# Design review: a minibinder against a bacterial Fe2OG dioxygenase domain-containing protein

The starting design was a 67-residue minibinder that laid its first β-strand alongside a strand near the N-terminus of the target, a bacterial Fe2OG dioxygenase domain-containing protein.

Target sequence: MNQPDLLINDLFLLNSHSLFDSLISIINWDERILARKTASFGSPYNYSNISYDSCPMLNELLPIIDRLEENFGFRPNNCLVNYYTNGNSTMGFHSDSIDELMDDTGISIISLGAERIITFQNKQDKSIEHSYLLKSGSLLFMPQKTQQYWKHGILKQPETFGRISLTFRLLV

Starting binder sequence: SKRVTGTIQFTGNFDPRRAFRFARAFESASPSASVSVSSSSSDSVTYTFDYDDDDEEVLELLRRLLR

Computed backbone of the complex, before any changes:
């Protein structure tokens, strides 16, 4: 495969600035990961060596979840929120675990705030890389098969301000 | 009202018929709506959308993007 299987919709949220500010204001951030701040809502989730207990879904995210269900035919039950406080905040190359995902579902990432580049690296040939700009208000959808063939990361981007990512999954 | 311009991109192994049907529905929804293919290859296509931000039929179609 020359490119990962992606859908990138720059038009998903047309008023993303107010949501960014609201989430910064109301979320109690977990700081156990040094590279970025996190929070998890909905079903329990294990992320690397960090466990997130069940937590009621944030009401501000319900309209987004409704639209994701309409677009993709399944309703996410978890949202992991990542807060990249500036361009030195990163996410190293990895693949998301698929063991906890409902079959025939994917991962939806909504971006808020600063634009960041996501880079995909082919697992069988590390010289094959593709980069995509994640604008505020955009949706990135990855079918779960993408995790089998590609790693992805958010690399350092000097002189940029904060970004929130909302990663939605339907967990079993 | 304001003009909005943005893109929707499909990469890898995507169904081009679904994207094409959406683009045609978008152009048919309103005289102020336009869509163009701004790039295309064997494993990607990018559509550029241009419309008025108060066009209700366009906004409804954008909510149902992947139908």
């Amino acid at each position: 495969m020359n490119q990962p299987d992606l859908l990138i919709n720059d038009l998903f949220l047309l008023n993303s600035h107010s949501l960014f500010d609201s989430l910064i204001s109301i979320i109690n951030w977990d700081e156990r990961i040094l590279a970025r701040k996190t929070a998890s809502f909905g079903s329990p989730y294990n992320y690397s060596n960090i466990s997130y207990d069940s937590c009621p879904m944030l009401n501000e995210l319900l309209p987004i979840i409704d639209r994701l269900e309409e677009n993709f035919g399944f309703r996410p039950n978890n949202c992991l929120v990542n807060y990249y406080t500036n361009g030195n905040s990163t996410m190293g190359f990895h693949s998301d675990s698929i063991d906890e995902l409902m079959d025939d579902t994917g991962i939806s990432i909504i971006s808020l705030g600063a634009e960041r580049i996501i880079t995909f690296q082919n697992k069988q040939d590390k010289s094959i890389e593709h980069s995509y700009l994640l604008k505020s208000g955009s949706l990135l959808f990855m079918p779960q098969k993408t995790q089998q063939y590609w790693k992805h990361g958010i690399l350092k981007q000097p002189e940029t301000f904060g970004r929130i990512s909302l990663t939605f999954r339907l967990l079993v | 009202s304001k003009r909005v311009t943005g893109t929707i991109q499909f990469t890898g192994n995507f169904d081009p018929r679904r994207a094409f049907r959406f683009a045609r529905a978008f152009e048919s929804a309103s005289p102020s709506a336009s869509v163009s293919v701004s790039s295309s290859s064997s494993d990607s296509v990018t559509y550029t959308f241009d419309y008025d931000d108060d066009d209700e039929e366009v906004l409804e179609l954008l909510r149902r993007l992947l139908r």

All structures and outcomes here were computed rather than measured, with the effect of each change inferred from a predicted interface.

Binder residues T7, Q9, T11 and G12 formed backbone hydrogen bonds with target D10, I8, L6 and P4, respectively. At one end of this pairing, binder N13 and D43 hydrogen-bonded to target D5 and Q3. At the other, binder F49, Y51 and L62 gathered around target L11. The binder's C-terminal residues, R63 to L66, reached target L7 and N9 on the strand and E70, N71 and F72 on a helix.

Each mutant was built on and compared with the current lead, the best design up to that point.

## 1. L66F

L66F, in the binder's C-terminal tail, left predicted affinity about the same. The leucine had rested against target L7 and F72. The phenylalanine kept target L7 but touched N71 in place of F72, and binder S41 gained a hydrogen bond to target Q3. The larger ring appeared to exchange contacts without a net benefit, and the starting design remained the current lead.

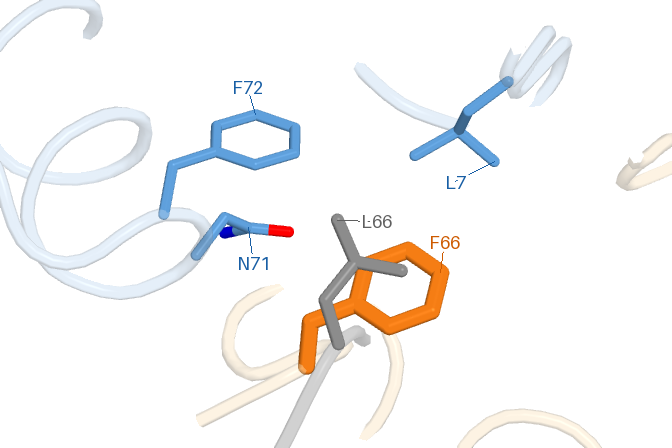
Binder L66F beside target L7, N71 and F72, with the old side chain in gray, the new one in orange and target residues in blue. These views use one predicted model apiece and draw its polar contacts as dashes; the description keeps to bonds found in a majority of the models.

## 2. N13V

N13V, in the loop after the first strand, was computed to be strongly unfavorable. The asparagine had hydrogen-bonded to target D5 through its backbone, whereas the mutant could not be placed reliably on the target. Valine has the same backbone groups, so the cause may have been loop shape: asparagine readily adopts turn conformations that a β-branched residue resists.

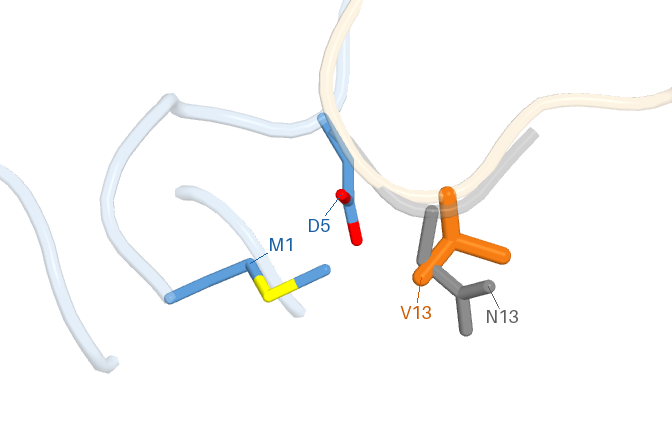
Binder N13V with target M1 and D5.

## 3. G12Y

With G12Y, at the start of the same loop, predicted affinity was far lower. The glycine had paired with the backbone of target P4, and no dependable binding arrangement emerged once it was replaced. A tyrosine may have crowded the target's N-terminal segment or prevented a bend that glycine allowed.

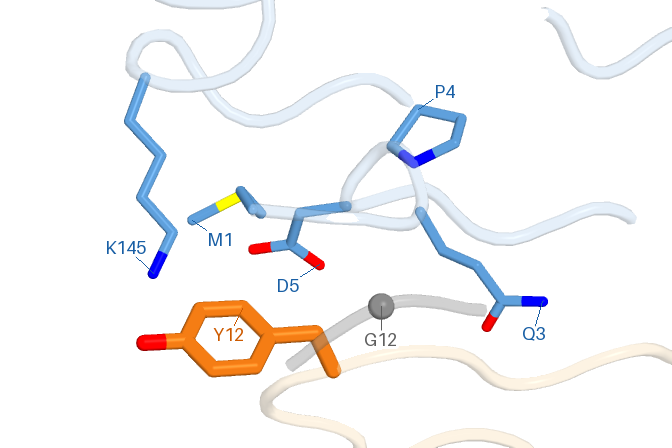
Binder G12Y among target M1, Q3, P4, D5 and K145.

## 4. R64I

The tail substitution R64I lowered predicted affinity. Arginine had lain against target E70, while isoleucine found no lasting partner, and binder L66 also lost its contact with target L7. A long, positively charged side chain probably suited this acidic spot better than a short hydrophobic one, and may have helped position the rest of the tail.

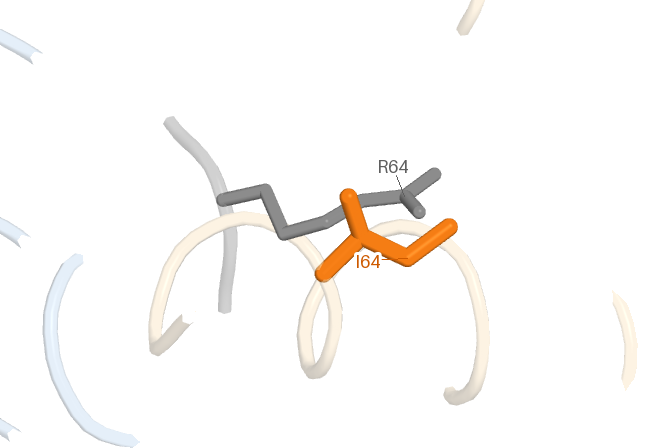
Binder R64I, with the old binder overlaid on the new pose and no target residue near enough to draw.

## 5. Y51F

Y51F, on the third strand, was computed to be favorable. The tyrosine had touched target L11, and the phenylalanine reached both L11 and L14. Removing the hydroxyl plausibly let the ring settle against the two leucines without the cost of burying a polar group. This mutant became the current lead, and Y51F was carried forward.

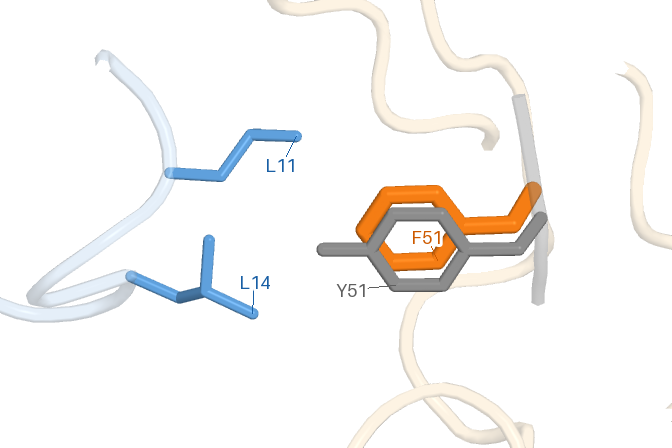
Binder Y51F next to target L11 and L14.

## 6. G6A/Q9E/D43S

G6A/Q9E/D43S changed two first-strand residues and a loop residue, and predicted affinity fell sharply. In the current lead, G6 had grazed target L11, Q9 had paired with the backbone of target I8, and D43 had hydrogen-bonded to both the backbone and side chain of target Q3. The mutant gave no trustworthy complex. Serine may have been too short to replace the aspartate, but the damage could not be assigned to any one substitution.

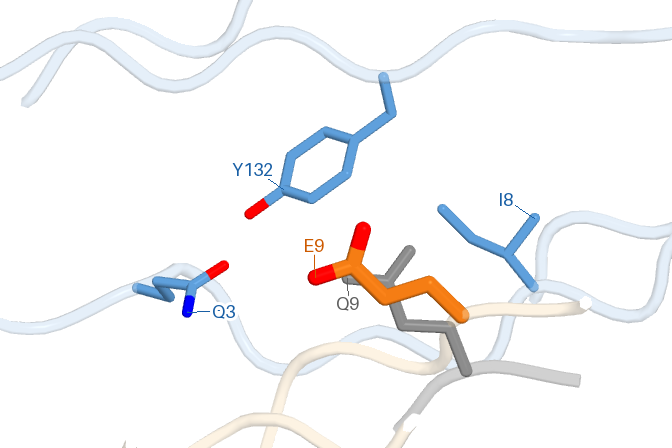
Binder Q9E with target Q3, I8 and Y132, the mutant overlaid on the earlier design's pose.

## 7. T11L

T11L, at the end of the first strand, gave a lower predicted affinity. The threonine side chain had hydrogen-bonded to the backbone of target P4 and L6. Leucine preserved the strand pairing and the contact with target Q3 and added packing against target L6, I8 and Y132, while binder F14 picked up target L6, L7 and P143.

However, the hydroxyl's bonds disappeared, as did the bond from binder D43 to the side chain of target Q3. The added hydrophobic contact apparently did not repay the loss of these polar interactions.

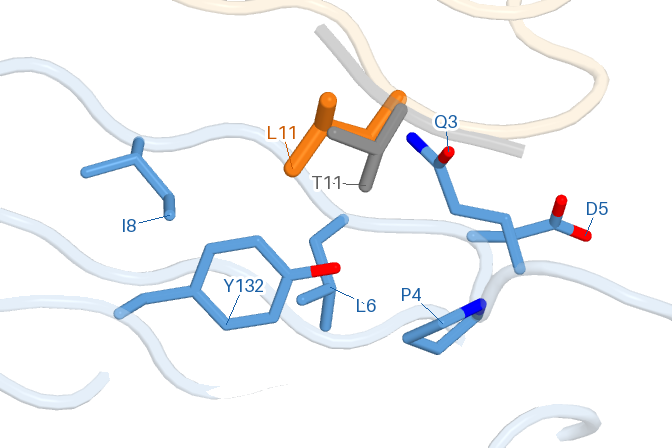
Binder T11L with target Q3, P4, D5, L6, I8 and Y132.

## 8. T11I/V35A/Y47L

T11I/V35A/Y47L altered the first, second and third strands, with essentially no change in predicted affinity. Like leucine, isoleucine reached target L6, I8 and Y132 while giving up the hydroxyl's bonds. Binder positions 35 and 47 had no persistent contact with the target before or after.

Gains along the first strand included binder V4 against target L11 and binder I8 against target L7. Against these, binder D43 lost a hydrogen bond to target Q3, and binder F51 and L62 left target L14 and L11, respectively. Gains and losses may have cancelled, and none of the substitutions was kept.

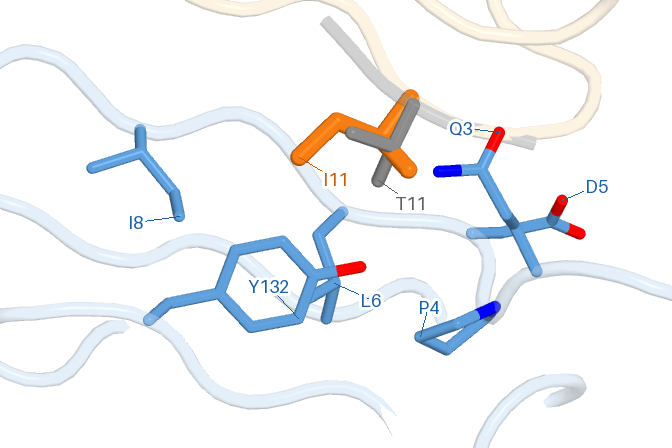
Binder T11I with target Q3, P4, D5, L6, I8 and Y132.

## 9. Q9W/D43Q/L65N

The combination Q9W/D43Q/L65N was computed to be highly unfavorable. Binder Q9 had paired with target I8, binder D43 had held target Q3, and binder L65 had touched target N9 while its backbone bonded to target N71. The mutant had no reliable placement, so new contacts could not explain the result. It shared changes at positions 9 and 43 with mutant 6, which cast suspicion on those sites without separating them.

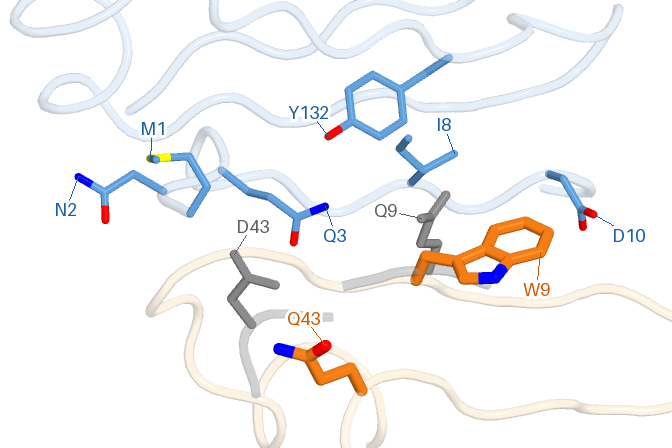
Binder Q9W and D43Q with target M1, N2, Q3, I8, D10 and Y132.

## 10. T11F/R63V/L66F

For T11F/R63V/L66F, predicted affinity was lower than for the current lead. Binder F11 reached target L6, I8 and Y132 but lacked the threonine's side-chain hydrogen bonds. In the binder's second helix, V63 stayed against target R67 but lost the backbone bond to target N71. Binder F66 added target N71 to the existing L7 contact.

Elsewhere, binder F14 gained target D5, L6 and L7, binder D43 lost packing and a hydrogen bond with target Q3, and binder L62 left target L11. The pattern resembled T11L, although R63V could also have contributed.

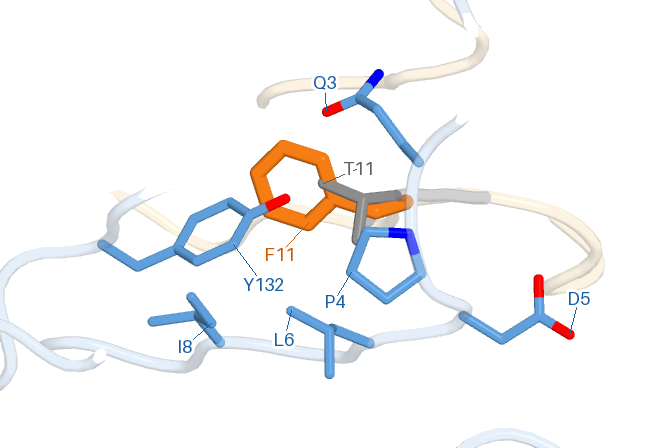
Binder T11F with target Q3, P4, D5, L6, I8 and Y132.

## 11. F10Y/L65A/L66F

F10Y/L65A/L66F combined a first-strand substitution with two in the tail, and predicted affinity was higher. Binder Y10 lay against target L7, as the phenylalanine had. Binder A65 gave up contact with target N9 but retained the backbone bond to target N71. Where the current lead's L66 had touched only target L7, F66 met L7, N71 and F72 and added its own backbone bond to N71.

L66F alone had been neutral in the starting design, so a smaller neighbor may have let the ring seat more fully, though no mutant isolated that effect or the role of F10Y. All three substitutions joined Y51F in the current lead.

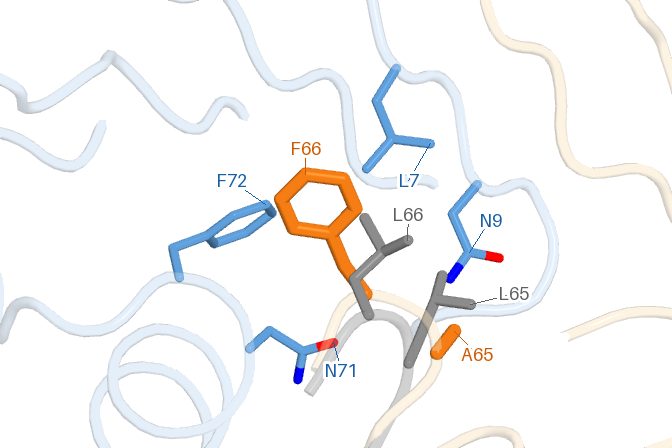
Binder L66F and L65A with target L7, N9, N71 and F72.

## 12. V4R

V4R, early in the first strand, was computed to be unfavorable. Valine had only brushed target L11 and L14, whereas arginine lay against L14 and hydrogen-bonded to its backbone. Binder T11 also gained target Y132.

In exchange, binder F51 lost target L14, binder R63 lost its salt bridge with target E70, and binder F66 lost its backbone bond to target N71. The arginine may have competed with F51 for the same leucine and shifted the binder against the target helix.

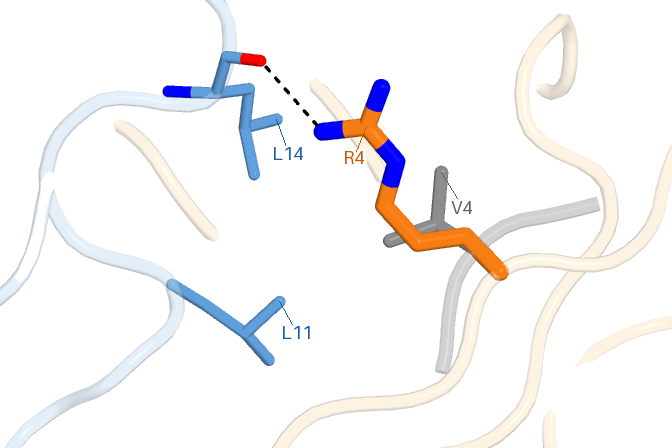
Binder V4R beside target L11 and L14.

## 13. G6F/A65L/F66R

With G6F/A65L/F66R, predicted affinity dropped steeply. Binder F6 settled on target L11, while binder F49 and L62 lost that residue and F51 lost target L14. In the tail, L65 touched target R67 and E70 instead of bonding to N71, and R66 only skimmed target E70, abandoning L7, N71 and F72.

New contacts from binder I8, R18 and S41 did not compensate. Both hydrophobic patches were disturbed, plausibly through crowding at position 6 and charge at position 66, but their shares could not be separated.

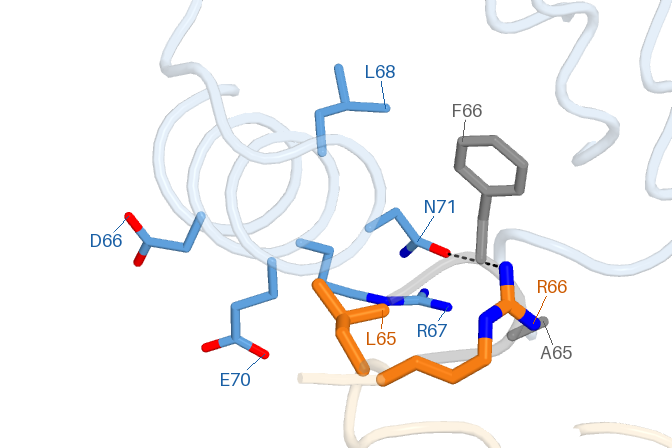
Binder F66R and A65L with target D66, R67, L68, E70 and N71, the old binder overlaid on the new pose.

## 14. T11S/N13G/A65V

T11S/N13G/A65V was computed to be very unfavorable. Binder T11 had engaged target Q3, P4 and L6, and the backbones of binder N13 and A65 had bonded to target D5 and N71. No convincing complex was predicted for the mutant. Serine retained a hydroxyl, so that group alone was not enough in this combination. Serine and glycine may have loosened the strand end and loop, although an effect of valine in the tail could not be excluded.

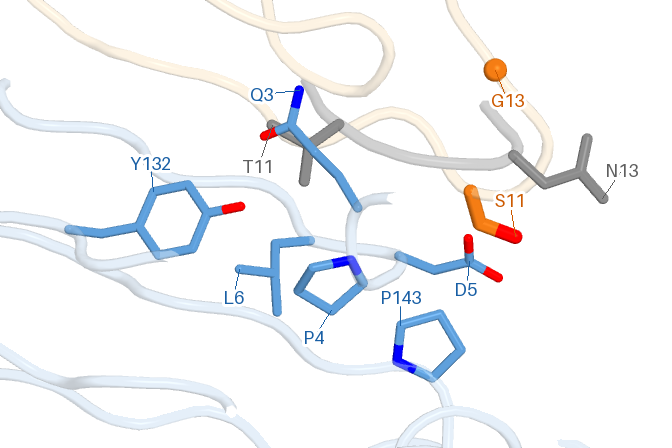
Binder T11S and N13G with target Q3, P4, D5, L6, Y132 and P143, the mutant overlaid on the earlier design's pose.

## 15. G12E/S44N/R64P

G12E/S44N/R64P gave a much lower predicted affinity. Binder G12 had lightly touched target Q3, P4 and D5, binder S44 had brushed target Q3, and binder R64 had formed a salt bridge with target E70. The mutant bound in a different modelled orientation, with none of the new residues in stable contact. This agreed with the earlier single substitutions at positions 12 and 64, and proline may additionally have distorted the tail.

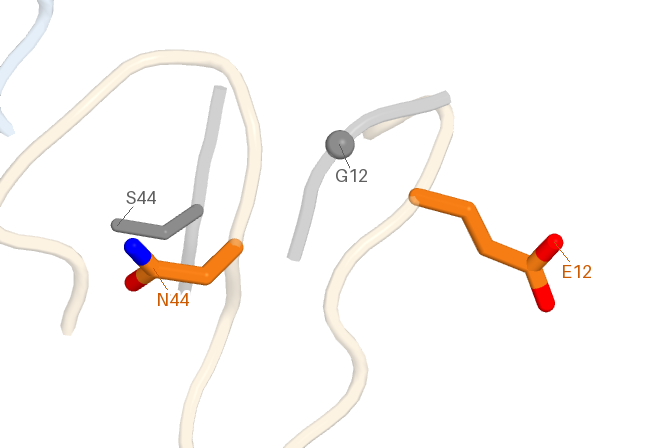
Binder G12E and S44N, with the old binder overlaid on the new pose and no target residue near enough to draw.

## 16. S44V

S44V, on the third strand, was computed to be unfavorable. Valine pressed against target Q3, which serine had hardly reached. At the same time, binder T11 lost its packing on that glutamine and binder D43 lost its bond to the glutamine's side chain. The branched hydrophobic group seemed to displace better-matched partners.

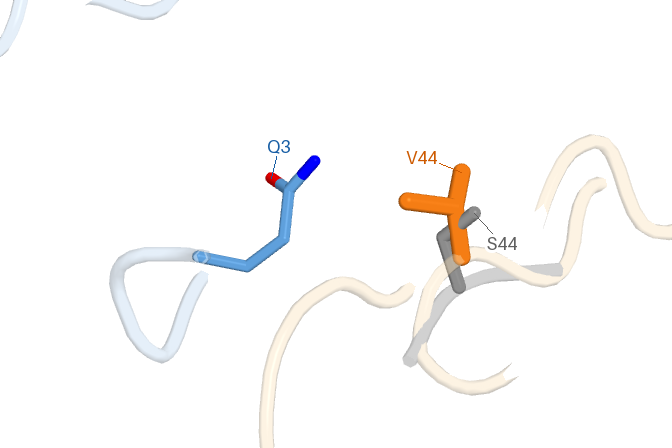
Binder S44V next to target Q3.

## 17. S39R

With S39R, on the second strand, predicted affinity was lower. Neither serine nor arginine made sustained contact with the target. Binder T11 gained target Y132 and binder F66 lost target F72, which suggested an indirect shift, but the local contacts did not explain the result.

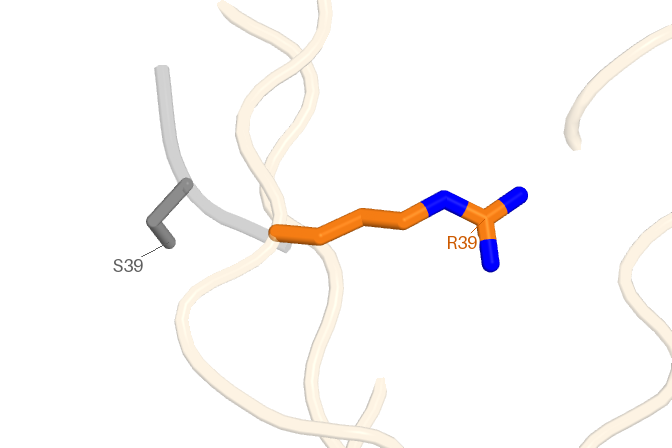
Binder S39R, with no target residue near enough to draw.

## The final design and what the target wants

The best design was mutant 11, which carried F10Y/Y51F/L65A/L66F and had a far higher predicted affinity than the start, with a confidently modelled interface.

Final binder sequence: SKRVTGTIQYTGNFDPRRAFRFARAFESASPSASVSVSSSSSDSVTYTFDFDDDDEEVLELLRRAFR

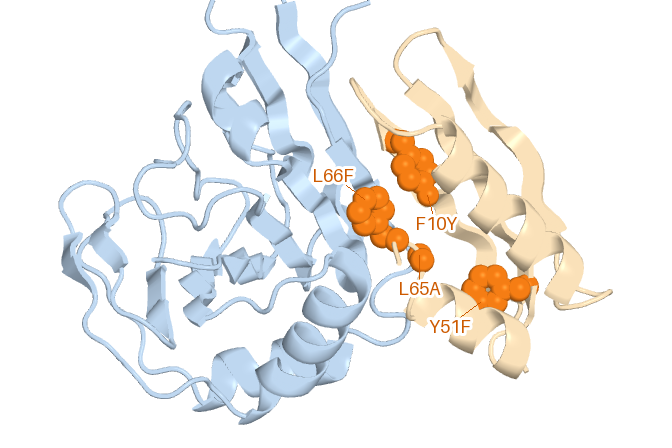
The whole final complex, with the target in pale blue, the binder in pale orange and side chains that differ from the start as orange spheres.

The predictions favored a binder strand paired through T7, Q9 and T11 with target D10, I8 and L6. Near the target's N-terminus they favored small or polar residues: threonine at binder position 11 to bond with the target backbone, G12 and N13 in the loop, and D43 with a small S44 beside target Q3. Larger hydrophobic residues at position 11 added contacts, but no mutant carrying one had higher predicted affinity.

Two hydrophobic patches completed the interface. Target L11 and L14 were best served by phenylalanine at binder position 51, with F49 and L62 also covering L11. Target L7 and F72 were best covered by binder F66 in the company of Y10 and A65, a set that was favorable as a group. Nearby, the preferred design used R63 and R64 for salt bridges to target E70 and its C-terminal backbone for hydrogen bonds to target N71.

The predictions argued against bulky or branched replacements at binder positions 12, 13 and 44, against replacing R64, and against arginine at positions 4 and 39. Combined changes at positions 9 and 43 were also disfavored, as was a mutant with bulk at position 6 and charge at position 66. New contacts generally brought no predicted benefit when they displaced the existing partners of target Q3, L11 or L14.